Side-chain replacements in a minibinder against a bacterial UPF0033 domain-containing protein

Target sequence: MQLNSLKYDRFLDLRGLECPLPVVNAREEIGEMDVGGILKVYATDHGSLKNFQGWAQAAKNIVLIAQGVDSNDGIVFYTHYILKIQQPTGTAPRK

Starting minibinder: GEEEEEEEEIERLKRIIRRLFENVDSPALKPPFAYLAEELSSLLRGMSSEERSAARAFLREAAERAERFPPGSSRYRALRDILAELLARQ

All structures and outcomes reported here were computed, and no affinity was measured.

Step 1. Predicted binding by the N23M+L43N variant fell far below that of the starting design, which remained the working design. Binder Asn23, in helix 1, had rested against target Leu6 and hydrogen-bonded to the backbone of target Lys7, a bond that methionine is poorly suited to make. Binder Leu43, in helix 2, had only grazed target Ile85 and Gln86. The variant could not be placed reliably, and the two effects were not separable.

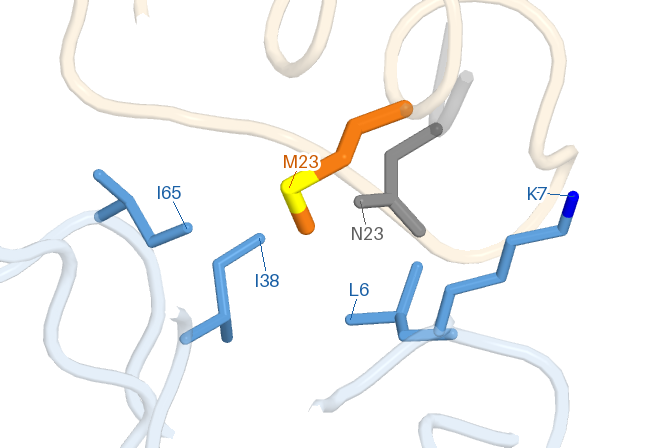
N23M near target Leu6, Lys7, Ile38 and Ile65, with the old side chain gray, the new one orange and target residues blue. Throughout, dashed lines are the polar contacts of just the one model drawn; only those that persist from model to model count as bonds in the text.

Step 2. The modelled interface for N23R+E39P was much poorer than that of the working design, and no dependable binding geometry emerged. Arginine may have been too long to reproduce the hydrogen bond of binder Asn23. Proline removed the side chain of binder Glu39 from target Ile85 and could also have distorted helix 2.

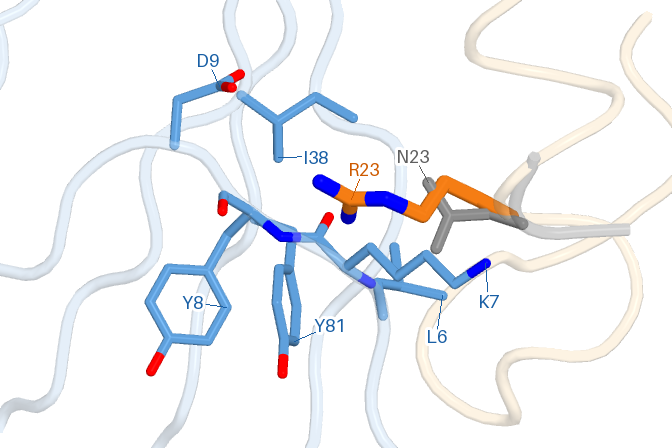
N23R, overlaid on the earlier pose, near target Leu6, Lys7, Asp9 and Ile38.

Step 3. The D25A+A28L pair severely compromised predicted affinity. Both positions lay in the binder loop following helix 1, where Asp25 had no steady target contact and Ala28 lightly brushed target Asn4, Leu6, Ile65 and Ala66. The variant's placement was uncertain, but leucine may have crowded the site, or the loop may have needed the aspartate.

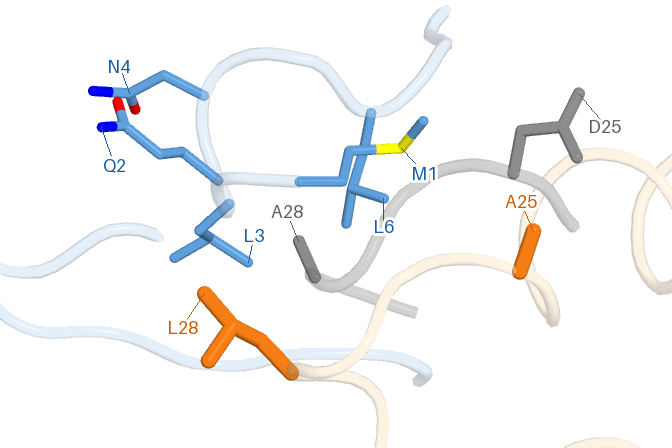
D25A+A28L beside target residues Met1 to Asn4 and Leu6.

Step 4. Computed binding by L20I+Y35K trailed that of the working design by a wide margin. Binder Leu20, in helix 1, had made marginal contact with target Leu83, and binder Tyr35, in helix 2, had lain against target Val63. The pair introduced a β-branched residue, less favorable in a helix, and exchanged an aromatic ring for a charged chain. No trustworthy complex was available to distinguish their effects.

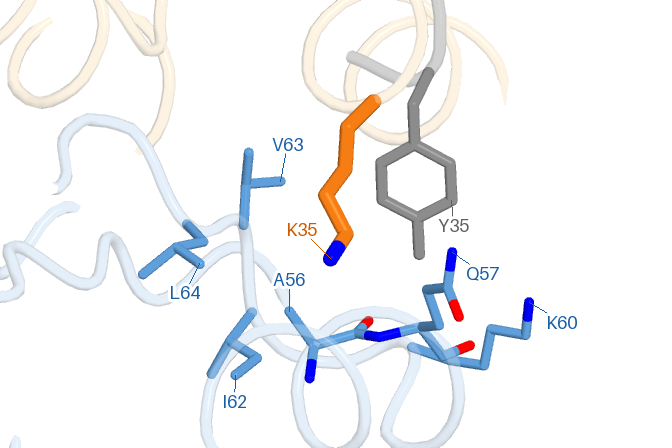
Y35K, overlaid on the earlier pose, near target Ala56, Lys60, Ile62 and Val63.

Step 5. The predicted interface for P31M was far worse than that of the working design, with no well-defined docking. Pro31, in the binder loop, had sat against target Ile65, next to the backbone hydrogen bond between binder Lys30 and that same residue. Methionine kept the hydrophobic character, which suggested that proline's shape or rigidity mattered.

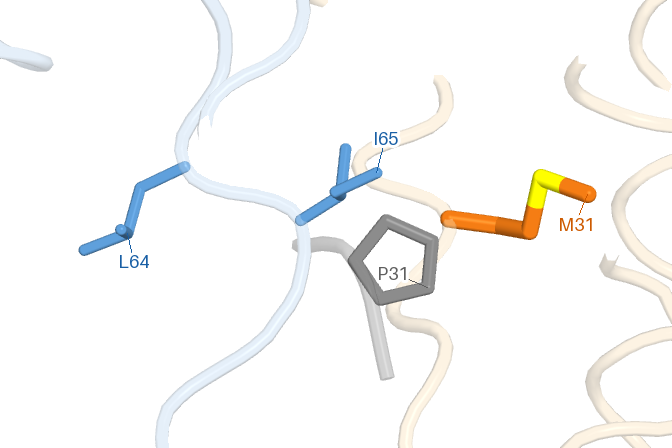
P31M beside target Leu64 and Ile65.

Step 6. The N23D+A28S pair sharply reduced expected affinity and left the binder's position unresolved. Aspartate matches the size of binder Asn23 but lacks its amide hydrogen-bond donor, which the target Lys7 backbone may have required. Serine at binder position 28 also added polarity near target Leu6 and Ile65, so either replacement could have been responsible.

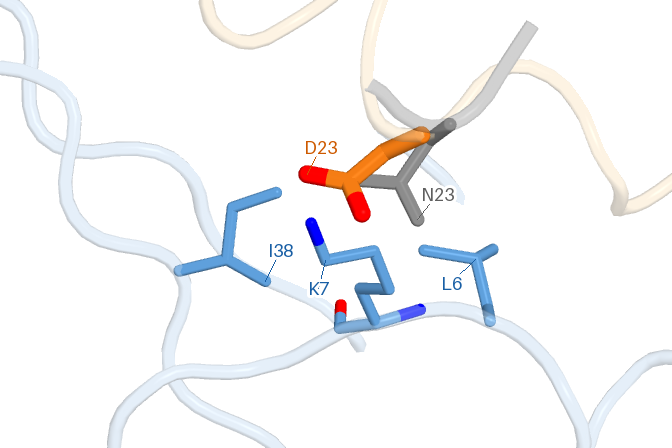
N23D near target Leu6, Lys7 and Ile38.

Step 7. Predicted binding by L29F+Y35K surpassed that of the working design, and both replacements were carried forward. Binder Lys35 hydrogen-bonded to the backbones of target Ala56 and Ala59, plausibly because its flexible chain could bring an amine to carbonyls at the end of a target helix. Binder Glu39 gained contact with target Lys60, although Phe29 in the binder loop touched target Leu6 and Ile65 more lightly than leucine had. Neither replacement was isolated, but Y35K was evidently tolerable here, which cast suspicion on L20I in step 4.

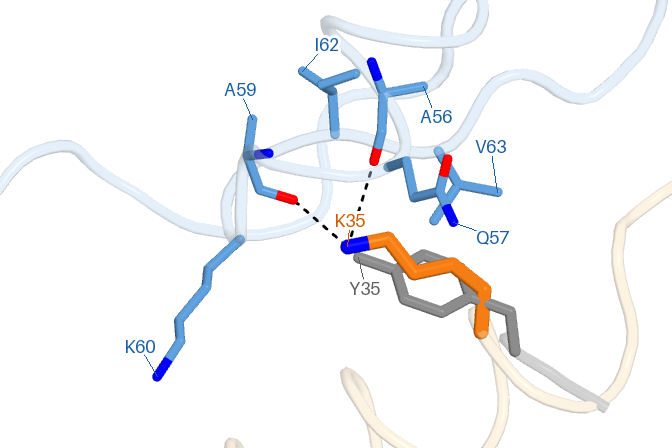
Y35K among target Ala56, Ala59, Lys60, Ile62 and Val63.

Step 8. The computed interface for N23L was much weaker than that of the working design. Binder Leu23 lay against target Ile38, and binder Ala28 gained contact with target Leu6, but the hydrogen bond to the target Lys7 backbone was gone. This single replacement suggested that nonpolar contact could not substitute for the asparagine amide.

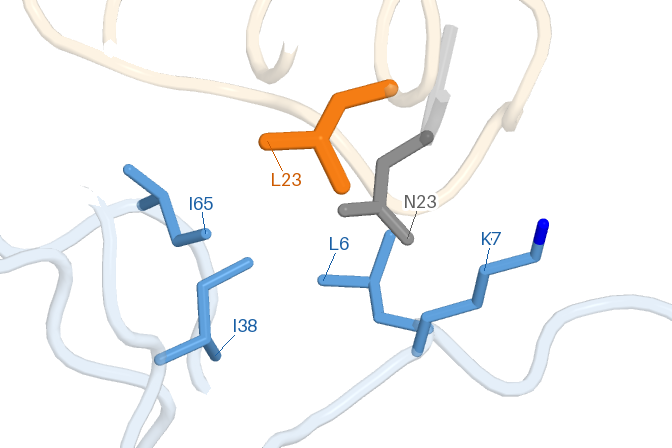
N23L among target Leu6, Lys7, Ile38 and Ile65.

Step 9. The K30N+F33W pair boosted predicted affinity, and both replacements entered the working design. Binder Asn30 preserved the backbone-to-backbone hydrogen bond with target Ile65, while binder Trp33, in helix 2, had no steady target contact, like the phenylalanine before it. Elsewhere, binder Ala28 reached target Leu3 and binder Lys35 added a hydrogen bond to the target Ile62 backbone. The benefit may therefore have been indirect, through the conformation of the loop and helix.

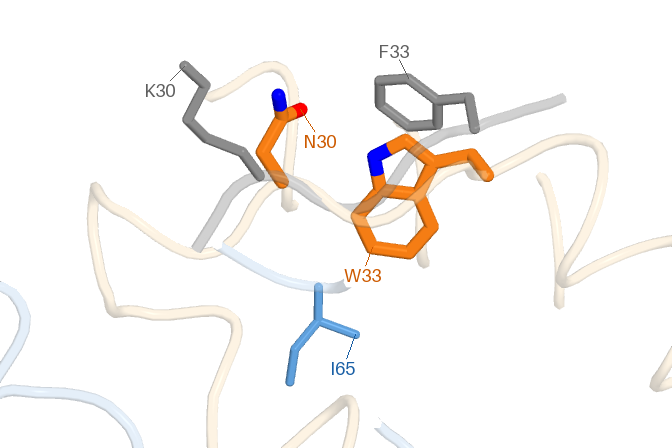
K30N+F33W with target Ile65.

Step 10. Modelled binding by I16Y+N30I lagged far behind that of the working design, and no credible complex was obtained. Binder Ile16, in helix 1, had occupied a hydrophobic patch formed by target Val35 and Ile85, where tyrosine may have been too bulky. Isoleucine at binder position 30 could also have disfavored the loop conformation needed to bond with target Ile65.

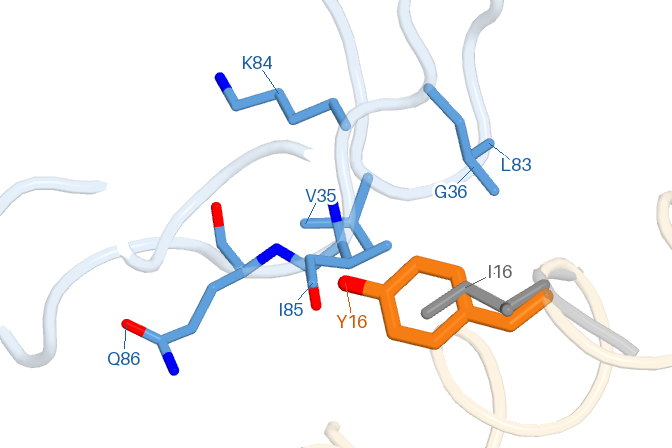
I16Y, overlaid on the earlier pose, near target Val35, Leu83 and Ile85.

Step 11. The predicted interface for P31A was worse than that of the working design. Binder Ala31 still met target Ile65, so the contacts alone did not explain the decline. With both a smaller and a larger residue now disfavored, the proline ring probably served to hold the loop in shape.

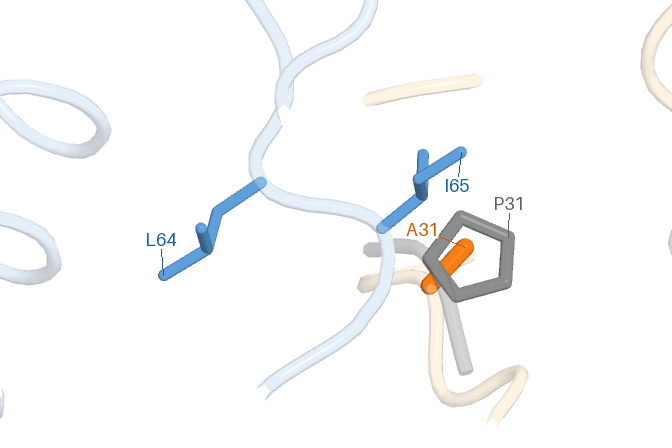
P31A beside target Leu64 and Ile65.

Step 12. The F29A replacement greatly weakened computed affinity. In the working design, binder Phe29 had by then settled against target Ile65, whereas alanine only skimmed target Leu6, Ile65 and Ala66. The position appeared to need a large hydrophobic side chain to cover this nonpolar surface.

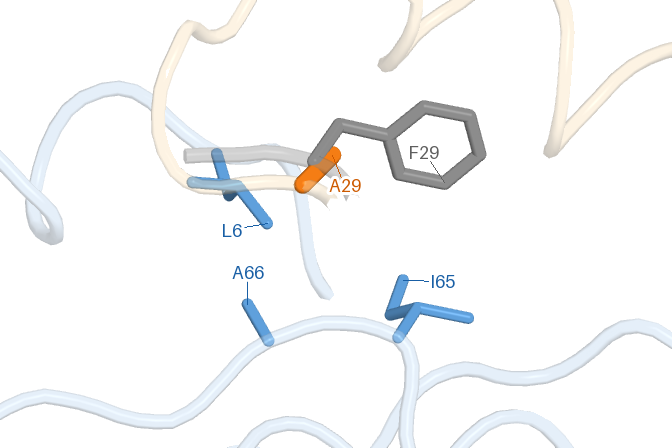
F29A near target Leu6, Ile65 and Ala66.

Step 13. Expected binding by P31L+E39R fell well short of that of the working design. Binder Leu31 kept the contact with target Ile65. Binder Arg39 touched target Ile85 and Gln86, but hydrogen-bonded to the Ile85 backbone, whereas glutamate had bonded to Gln86. Given steps 5 and 11, losing the proline was a likely cause, although the charge reversal may have contributed.

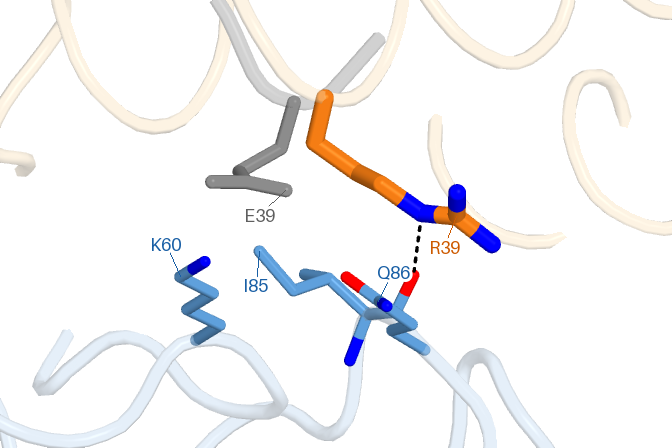
E39R near target Lys60, Ile85 and Gln86.

Step 14. The modelled interface for E4K+R19F was far inferior to that of the working design, and its geometry was indeterminate. Binder Glu4 had made no lasting target contact. Binder Arg19, in helix 1, had formed a salt bridge with target Asp9, hydrogen-bonded to the target Gly36 backbone and leaned on target Ile38. Phenylalanine could supply neither polar interaction, making R19F the more probable cause.

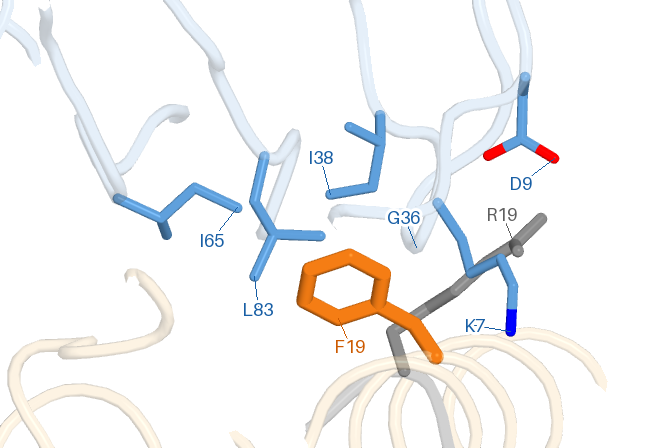
R19F among target Lys7, Asp9, Gly36 and Ile38.

Step 15. The I16H+L20F pair heavily impaired predicted affinity. Histidine brought a polar ring to the patch at target Val35 and Ile85, and phenylalanine enlarged a binder side chain that had scarcely reached target Leu83. Poor fit at either position was plausible, but the complex was too uncertain to tell.

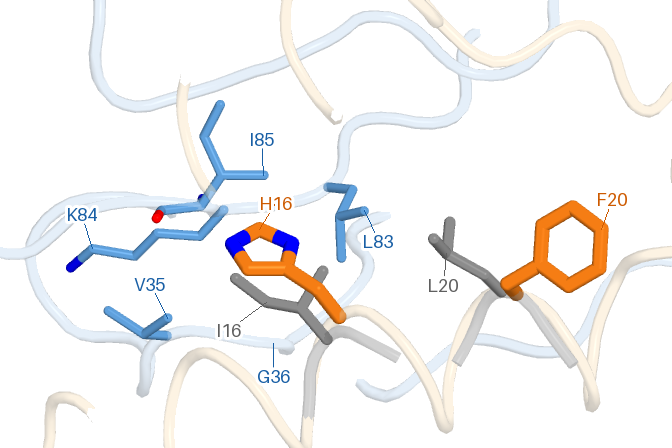
I16H+L20F, overlaid on the earlier pose, near target Val35, Leu83 and Ile85.

Step 16. Computed binding by I16M resembled that of the working design, which was kept unchanged. Binder Met16 maintained the contacts with target Val35 and Ile85, although binder Lys35 lost its hydrogen bond to target Ile62. The patch thus seemed to accept a flexible hydrophobic chain of roughly isoleucine's size.

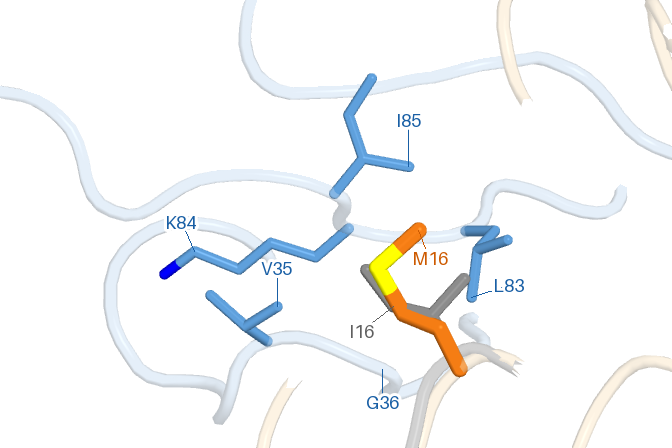
I16M near target Val35, Leu83 and Ile85.

Step 17. The predicted interface for R19N was better than that of the working design, and the replacement was adopted. Binder Asn19 exchanged the salt bridge to target Asp9 for a hydrogen bond and retained the interactions with target Gly36 and Ile38. Binder Glu22 gained a salt bridge with target Lys7, and binder Arg15 gained contact with target Asp34. The shorter residue may have let helix 1 seat better, and a positive charge appeared unnecessary at this position.

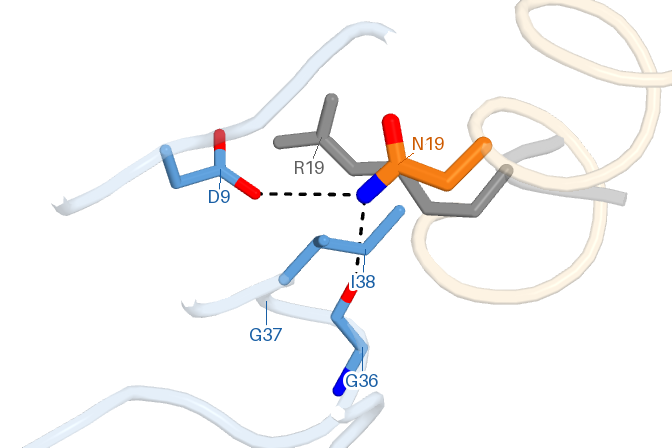
R19N near target Asp9, Gly36, Gly37 and Ile38.

Step 18. The N23L replacement, applied to the updated working design, lowered expected affinity, though less severely than in step 8. Binder Leu23 contacted target Ile38 and Ile65 but again gave up the hydrogen bond to the target Lys7 backbone. Binder Asn19 formed a new bond to target Lys7, perhaps compensating in part, while binder Arg15 lost contact with target Asp34 and Gly36, and binder Glu39 no longer rested against target Gln86.

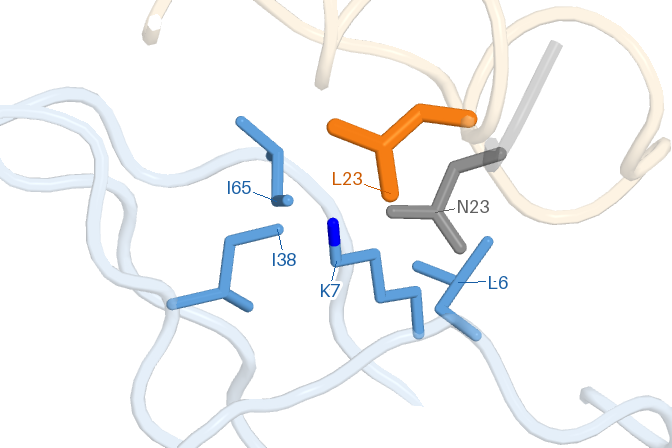
N23L beside target Leu6, Lys7, Ile38 and Ile65.

Step 19. Predicted binding by R15I+S26I was far below that of the working design. At binder position 15, isoleucine still touched target Gly36 but lost arginine's contact with target Asp34 and its hydrogen bond to the target Val35 backbone. Neighboring binder Ile16 also parted from target Val35. In the binder loop, Ile26 reached target Gln2 and Ser5 as well as Leu6. The loosening around target Val35 offered a likely explanation, though neither replacement was tested alone.

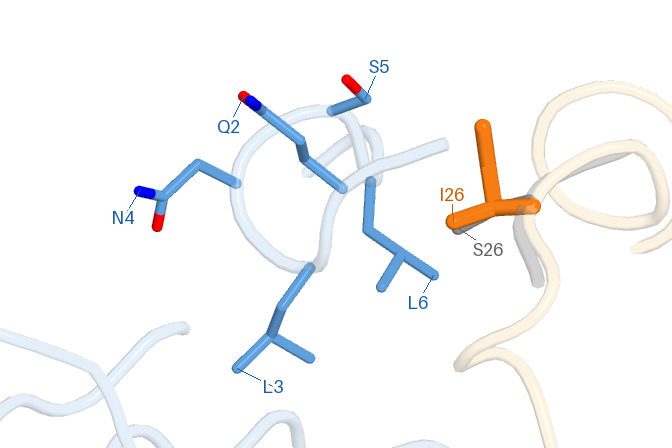
S26I beside target residues Gln2 to Leu6.

The best design overall came from step 17 and carried R19N+L29F+K30N+F33W+Y35K. Its interface was modelled with confidence, and its predicted binding was far better than that of the starting design.

Final sequence: GEEEEEEEEIERLKRIIRNLFENVDSPAFNPPWAKLAEELSSLLRGMSSEERSAARAFLREAAERAERFPPGSSRYRALRDILAELLARQ

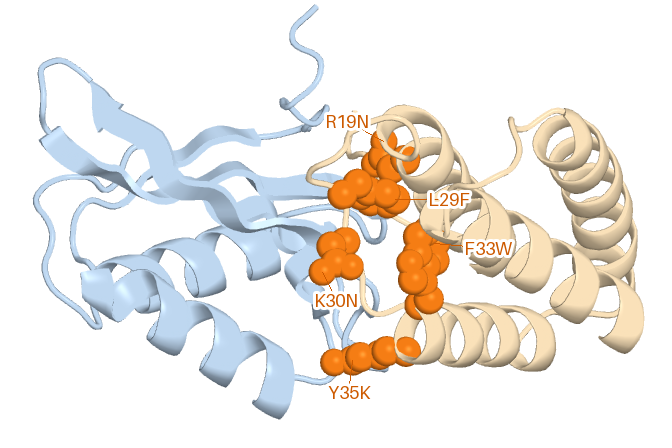
The final complex, with the target pale blue, the binder pale orange and side chains that differ from the start as orange spheres.

Taken together, the predictions favored a binder that combined hydrogen bonds to the target's backbone with well-fitted hydrophobic contacts. In binder helix 1, they favored Asn23 against target Lys7, a short polar Asn19 at target Asp9 and Gly36, and isoleucine or methionine at position 16 against target Val35 and Ile85. Binder Arg15 and Glu22 added polar links to target Val35 and Lys7. In the binder loop, the favored arrangement placed a large hydrophobic residue at 29, a backbone hydrogen bond from 30 and proline at 31, all on target Ile65, with Pro32 against target Val63. In binder helix 2, Lys35 reached the backbones of target Ala56, Ala59 and Ile62, and Glu39 met target Ile85 and Gln86.

The clearest changes to avoid, according to the predictions, were replacing binder Asn23 or Pro31 and shrinking position 29 to alanine. Rings at binder position 16, changes at 20 or 28, and hydrophobic residues at 15 or 19 also fared poorly, but only in pairs, so the evidence against each was weaker.